# Mutations in a minibinder against Nup116p

The target was the nuclear pore targeting domain of Nup116p from Ascoidea rubescens DSM 1968.

Target sequence: MKLLSVENFTVGRKGYGKIEFKVPVDLSVFSSYSEIAGNKIVFSKQACNVYPNEDEKPPVGEGFNVPARVTLENCFPVLSKEIITDPTHPIVKPHITKLHLMKNTKFESYDPVSGVWSFSIEHV

Starting binder: GEGKALNKEELLEAIEKNASKYPAEVLEFLRKTVEEPQEKAEELVKEGKKEAEEEGWYFGPQADEALKRILLNKYLFKAIEEKGYSDALEIFN

Folding the sequences together gives this model.
Amino acid sequence: MKLLSVENFTVGRKGYGKIEFKVPVDLSVFSSYSEIAGNKIVFSKQACNVYPNEDEKPPVGEGFNVPARVTLENCFPVLSKEIITDPTHPIVKPHITKLHLMKNTKFESYDPVSGVWSFSIEHV
Amino acid sequence: GEGKALNKEELLEAIEKNASKYPAEVLEFLRKTVEEPQEKAEELVKEGKKEAEEEGWYFGPQADEALKRILLNKYLFKAIEEKGYSDALEIFN
């Protein structure tokens, strides 16, 4: 089987976010977008899940289990079951601290006006 | 080359570069078999992309080309093997 390494591969879902792989990824095992979108890569509210079925996750360094940048939309803080979109609200600073502390991630940015949160991962 | 999937033009170029190594019937088969799967691959990628976009998914600018190449090469190589011309697969290394 011939390999096809795709540089700067990006998968996104409008209203949710995107994932950008930092190294070339081999797409040769796939025959359609549907084998990736909503299957191996799933976006839900404030989350990106790569290989939701852990049995399908390859070793680190293979497939999509490689370094990536994740950007998620609408990652506003929640207080008492309410989404807080006011960027000047006192909860915003503790929220940013929480994002910095997310395990297995390297914080890159958070925009309190838009609620867009970007971070890097070394593997999934 | 490096085991990379090739587009239609690259497949045809590889065939012609190696034309002296194979009988005319093999070369004619290879040329014909590159053309037919290309149209099928383009249709499948277009349909799959449309379905994904209806649910809000999008991909980087090279994903369509990548999937087209993958499909084209899979169909071509399968056809070569089924015809009994597996020796000719070396053309596309």

All structures and outcomes were computational predictions, and none was confirmed by experiment.

## Round 1: methionine in place of Leu6, isoleucine in place of Lys49

The binder's loop residue Leu6 grazed target Lys2, while Lys49, in helix 2, rested against target Tyr33. Predicted affinity was essentially unchanged, and the starting design remained the incumbent. Met6 found no lasting contact, and Ile49 still met Tyr33, suggesting that this packing needed no positive charge.

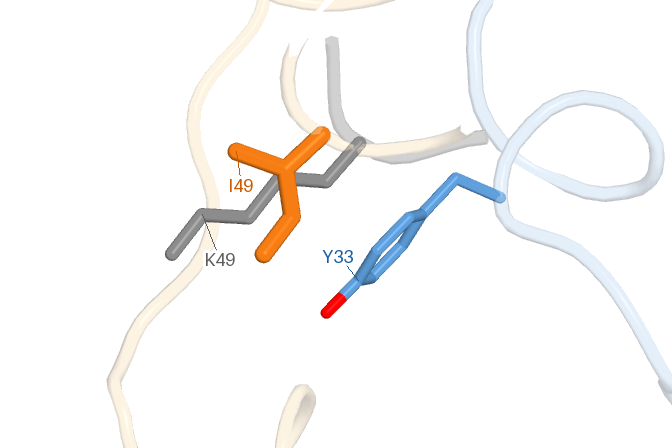
Isoleucine (orange) in place of Lys49 (gray), beside target Tyr33 (blue). Dashes in these pictures mark polar contacts in a single prediction; the discussion ignores those that don't recur across predictions.

## Round 2: histidine in place of Asp64, leucine in place of Ile70

In binder helix 3, Asp64 hydrogen-bonded to target Tyr33, and Ile70 touched target Leu4, Leu27 and Ser28. The variant ranked about level and was set aside. Leu70 kept the same partners, while His64 retained only the backbone hydrogen bond, so the aspartate's side-chain bond appeared dispensable.

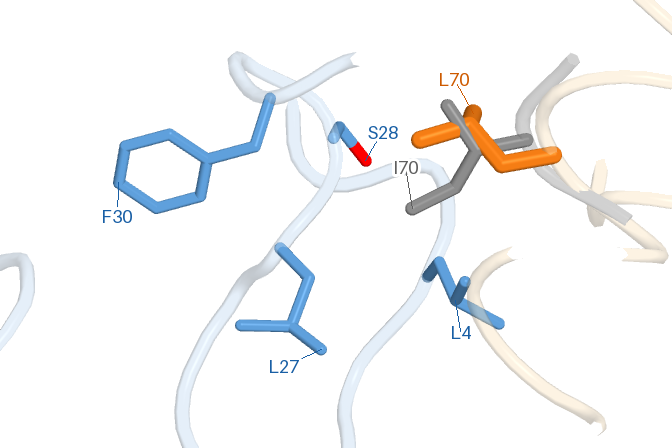
Leucine in place of Ile70, with target Leu4, Leu27 and Ser28.

## Round 3: aspartate in place of Glu55

Glu55, in binder helix 2, only brushed target Arg13. Shortening it made little difference to predicted affinity, and the incumbent stood. Asp55 gained a salt bridge and a backbone hydrogen bond with Arg13, perhaps offset by the cost of desolvating the charges.

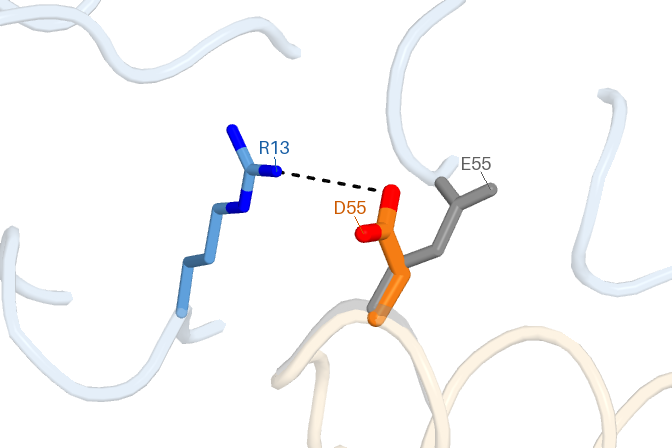
Aspartate in place of Glu55, with target Arg13.

## Round 4: tyrosine in place of Lys49, alanine in place of Leu67

Both original residues touched target Tyr33, and Leu67, in binder helix 3, also met target Ser32. Predicted affinity decreased sharply, and the pair was dropped. The complex could not be modelled reliably, so lost leucine packing and crowding by the new tyrosine both remained conjectures.

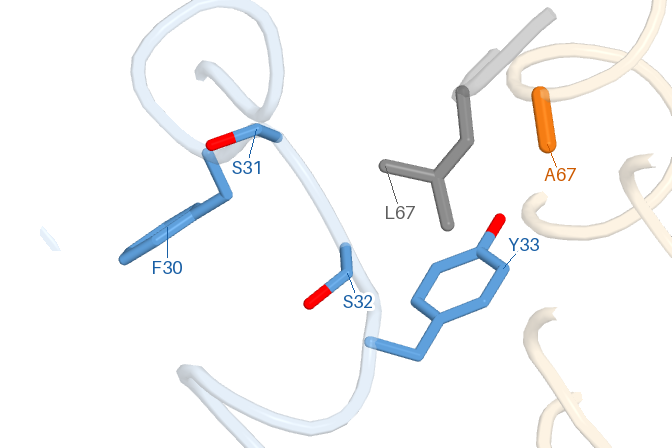
Alanine in place of Leu67, with target Phe30 through Tyr33.

## Round 5: serine in place of Gly3

Near the binder's amino terminus, Gly3 shared a backbone hydrogen bond with target Leu3. The mutation ranked alongside the incumbent without replacing it. Ser3 lost that bond and merely skimmed target Lys2 through Ser5, implying that this attachment contributed little.

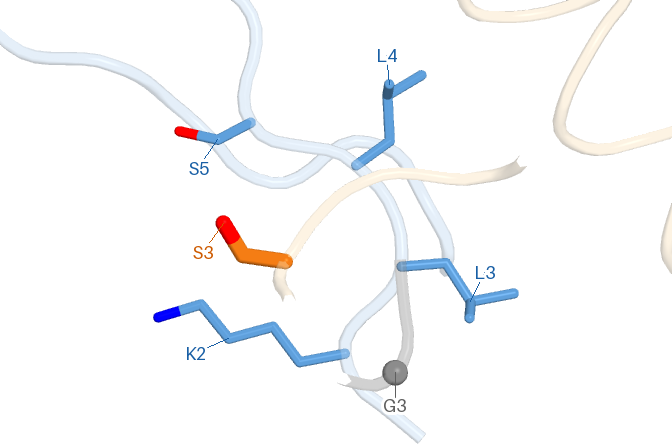
Serine in place of Gly3 near target Lys2 through Ser5, with the old binder overlaid on the new pose.

## Round 6: lysine in place of Tyr58, tyrosine in place of Phe77

Tyr58, on the binder's strand, paired its backbone with target Gly12 and lay across Gly12, Arg13 and Lys14. Phe77, in helix 3, had no persistent target contact. Predicted affinity held steady, and neither mutation was kept. Tyr77 stayed off the interface, and Lys58 lost the packing but preserved the backbone bond, which probably mattered more.

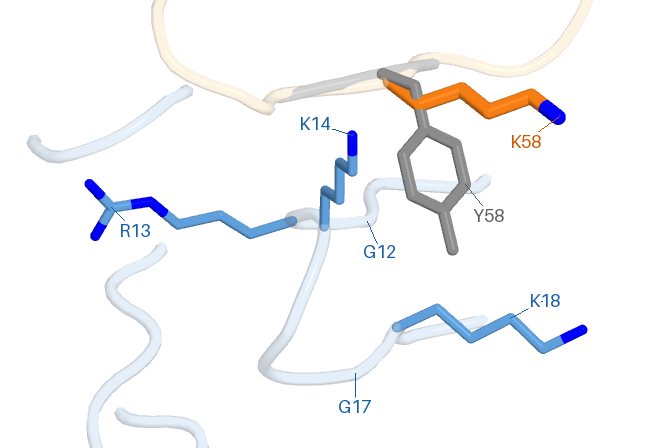
Lysine in place of Tyr58, with target Gly12, Arg13 and Lys14.

## Round 7: threonine in place of Gly56, valine in place of Phe59

The binder's loop residue Gly56 bonded backbone to backbone with target Lys14, and its strand residue Phe59 nestled among target Phe9, Val11, Tyr33 and Ala37. The pair ranked lower and was discarded. Thr56 kept the bond, but Val59 reached neither Val11 nor Ala37. Valine may have underfilled this hydrophobic patch, although its effect was not isolated.

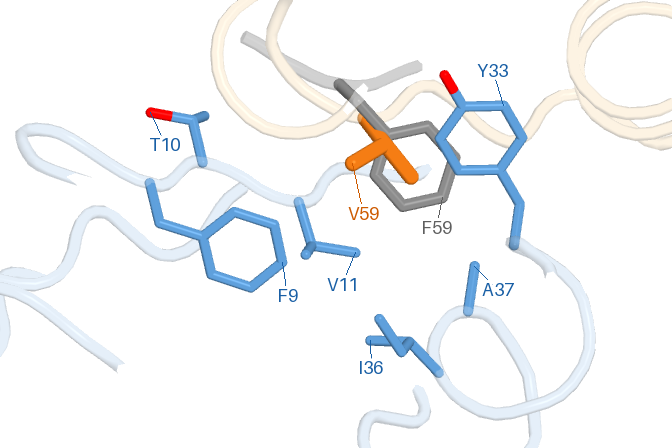
Valine in place of Phe59, with target Phe9, Val11, Tyr33 and Ala37.

## Round 8: tyrosine in place of Phe59

This mutation added only a hydroxyl to the binder ring occupying that same patch. It was expected to reduce affinity and was not retained. Tyr59 still touched target Phe9, Val11 and Tyr33 but lost Ala37, plausibly because the polar group fitted poorly in nonpolar surroundings.

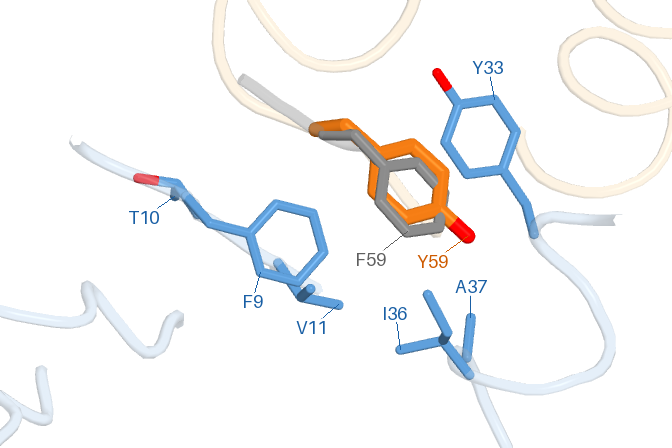
Tyrosine in place of Phe59, with target Phe9, Val11, Tyr33 and Ala37.

## Round 9: leucine in place of both Phe59 and Phe92

Binder Phe59 filled the hydrophobic patch, while Phe92, in helix 4, made a backbone hydrogen bond to target Lys2. Predicted affinity scarcely moved, leaving the incumbent in place. Leu92 disengaged, and Leu59 exchanged target Ala37 for Ile36, apparently preserving enough nonpolar packing without an aromatic ring.

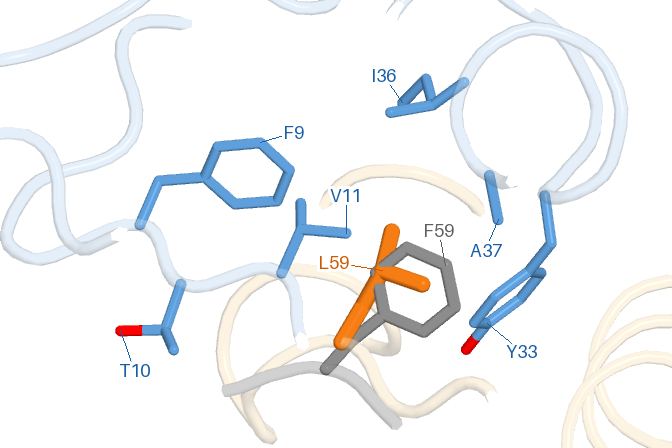
Leucine in place of Phe59, with target Phe9, Val11, Tyr33 and Ile36.

## Round 10: leucine in place of Gly48, phenylalanine in place of Lys49

In binder helix 2, Gly48 hardly reached target Tyr33, whereas Lys49 leaned on it. Predicted affinity decreased, and both mutations were dropped. Each new side chain touched Tyr33, but binder Ala63 lost its packing there, and Ala5 and Asp64 lost backbone hydrogen bonds to the target. The added bulk may have displaced neighbouring contacts.

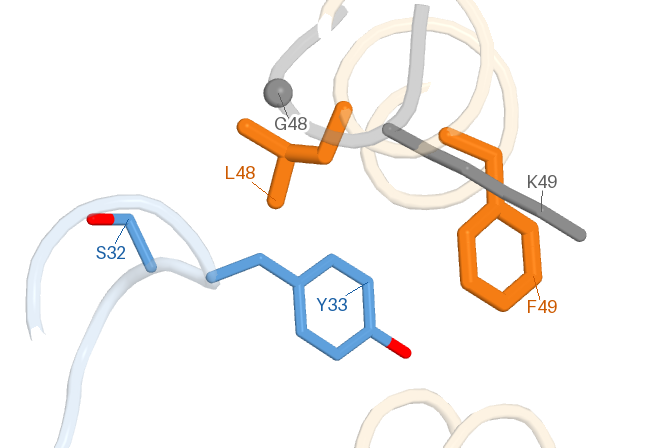
Leucine and phenylalanine in place of Gly48 and Lys49, with target Ser32 and Tyr33.

## Round 11: leucine in place of Ala63

Ala63, in binder helix 3, touched only target Tyr33. Predicted affinity increased, and the variant became the incumbent. Leu63 additionally reached target Phe9 and Ile36, probably filling hydrophobic space that a methyl group left empty. Binder Gln62 and Leu67 gained contacts with target Val6 and Ser31, respectively, although Asp64 lost its backbone bond.

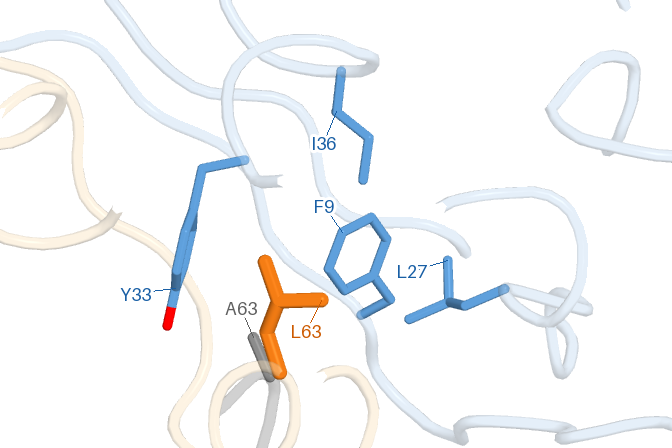
Leucine in place of Ala63, with target Phe9, Leu27, Tyr33 and Ile36.

## Round 12: alanine in place of Gly3, arginine in place of Phe59

In the new incumbent, Gly3 grazed target Lys2 and Leu3, and Phe59 contacted target Val11, Tyr33 and Ala37. This variant ranked lower and was set aside. Ala3 had no stable partner, Arg59 kept only Tyr33, and binder Glu55 lost a backbone bond to target Arg13. A charge in the hydrophobic patch seemed the likelier cause, though it was not tested alone.

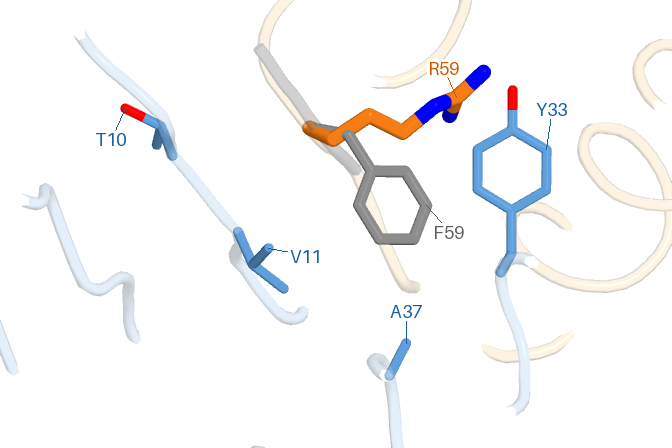
Arginine in place of Phe59, with target Val11, Tyr33 and Ala37.

## Round 13: lysine in place of Glu2, serine in place of Gly60

Both positions lay in binder loops, where Glu2 brushed target Leu3 and Gly60 paired its backbone with target Thr10. Together the mutations were expected to enhance affinity, and both were carried forward. Binder Lys2 made no lasting contact. Ser60 kept the pairing, hydrogen-bonded to the backbone of target Asn8 and Thr10, and met target Phe9. Its small hydroxyl may have secured the strand's end, but the two effects were not separated.

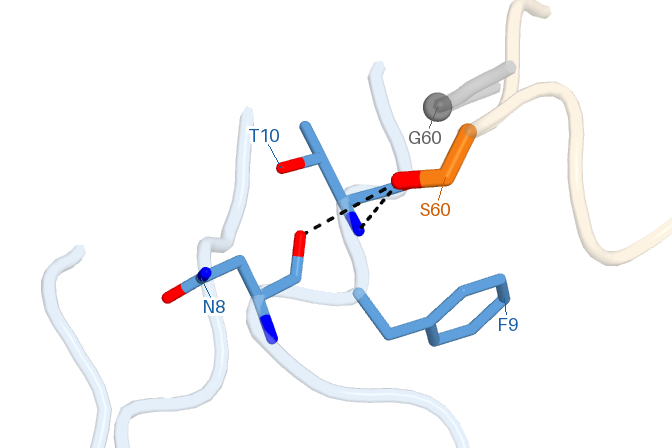
Serine in place of Gly60, with target Asn8, Phe9 and Thr10.

## Round 14: alanine in place of Pro37, valine in place of Ile70

Pro37, in binder helix 2, lay outside the interface, while Ile70 now touched target Leu4, Ser28 and Ser31. The pair ranked higher and entered the incumbent. Binder Ala37 remained out of contact, and Val70 gave up Leu4, which binder Ala66 picked up. These contacts did not clearly explain the gain; removing proline might have steadied the helix.

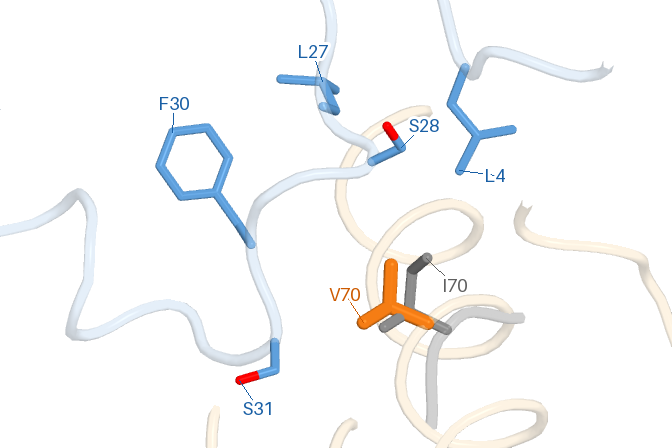
Valine in place of Ile70, with target Leu4, Ser28 and Ser31.

## Round 15: threonine in place of Tyr58, glutamate in place of Gln62

Binder Tyr58 still lay along target Gly12 through Lys14, and Gln62, in helix 3, touched target Val6. With predicted affinity about the same, the incumbent stayed. Glu62 kept its contact, and Thr58 retained only the backbone bond to Gly12, again suggesting that this side chain was secondary.

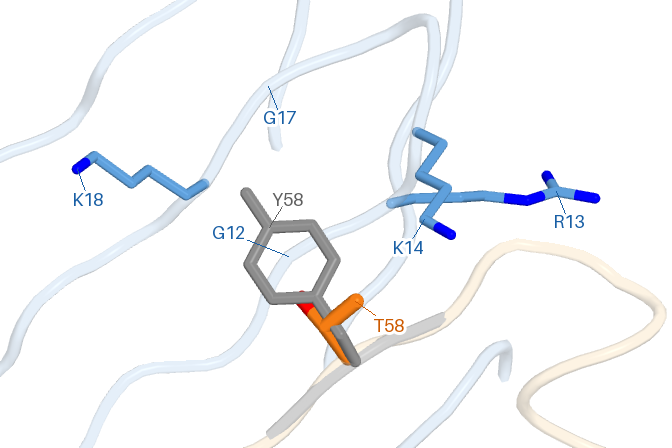
Threonine in place of Tyr58, with target Gly12, Arg13 and Lys14.

## Round 16: valine in place of Lys49, glutamate in place of Gly56

Binder Lys49 rested on target Tyr33, and Gly56 bonded to the backbone of target Lys14. Predicted affinity decreased, and the pair was discarded. Both interactions survived, and Glu56 even added packing against Lys14, so the contacts left the decline unexplained. The loop may have preferred glycine's conformational freedom.

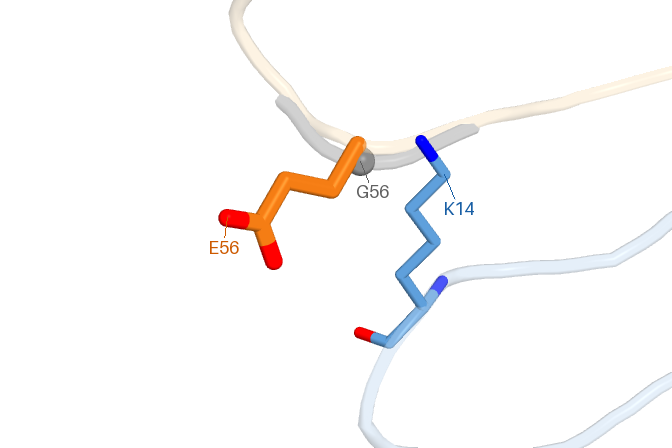
Glutamate in place of Gly56, with target Lys14.

## The final design and the target's preferences

The best design came from round 14 and ranked far higher than the start. It carried lysine in place of Glu2, alanine in place of Pro37, serine in place of Gly60, leucine in place of Ala63 and valine in place of Ile70.

Final binder: GKGKALNKEELLEAIEKNASKYPAEVLEFLRKTVEEAQEKAEELVKEGKKEAEEEGWYFSPQLDEALKRVLLNKYLFKAIEEKGYSDALEIFN

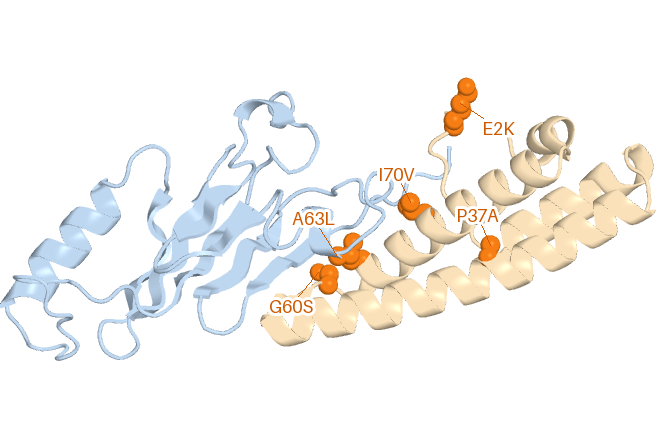
The final complex, with the target pale blue, the binder pale orange and the mutated side chains as orange spheres.

The predictions favored a binder that paired its backbone with target Thr10, Gly12 and Lys14 and covered the hydrophobic surface around target Phe9, Val11, Tyr33 and Ile36. On the binder, leucine at 63 was the only gain shown in isolation. Position 59 suited phenylalanine or leucine, and position 60 appeared to suit a small hydrogen-bond donor. Trp57, never varied, and Leu67 supplied further nonpolar packing. Position 70 accepted branched aliphatic residues, while 58 tolerated quite different side chains.

The predictions argued against tyrosine at binder position 59. Less certainly, because the mutations came in pairs, they also disfavored valine or arginine there, replacing Gly56, trimming Leu67, and crowding target Tyr33 with bulky residues at binder positions 48 and 49.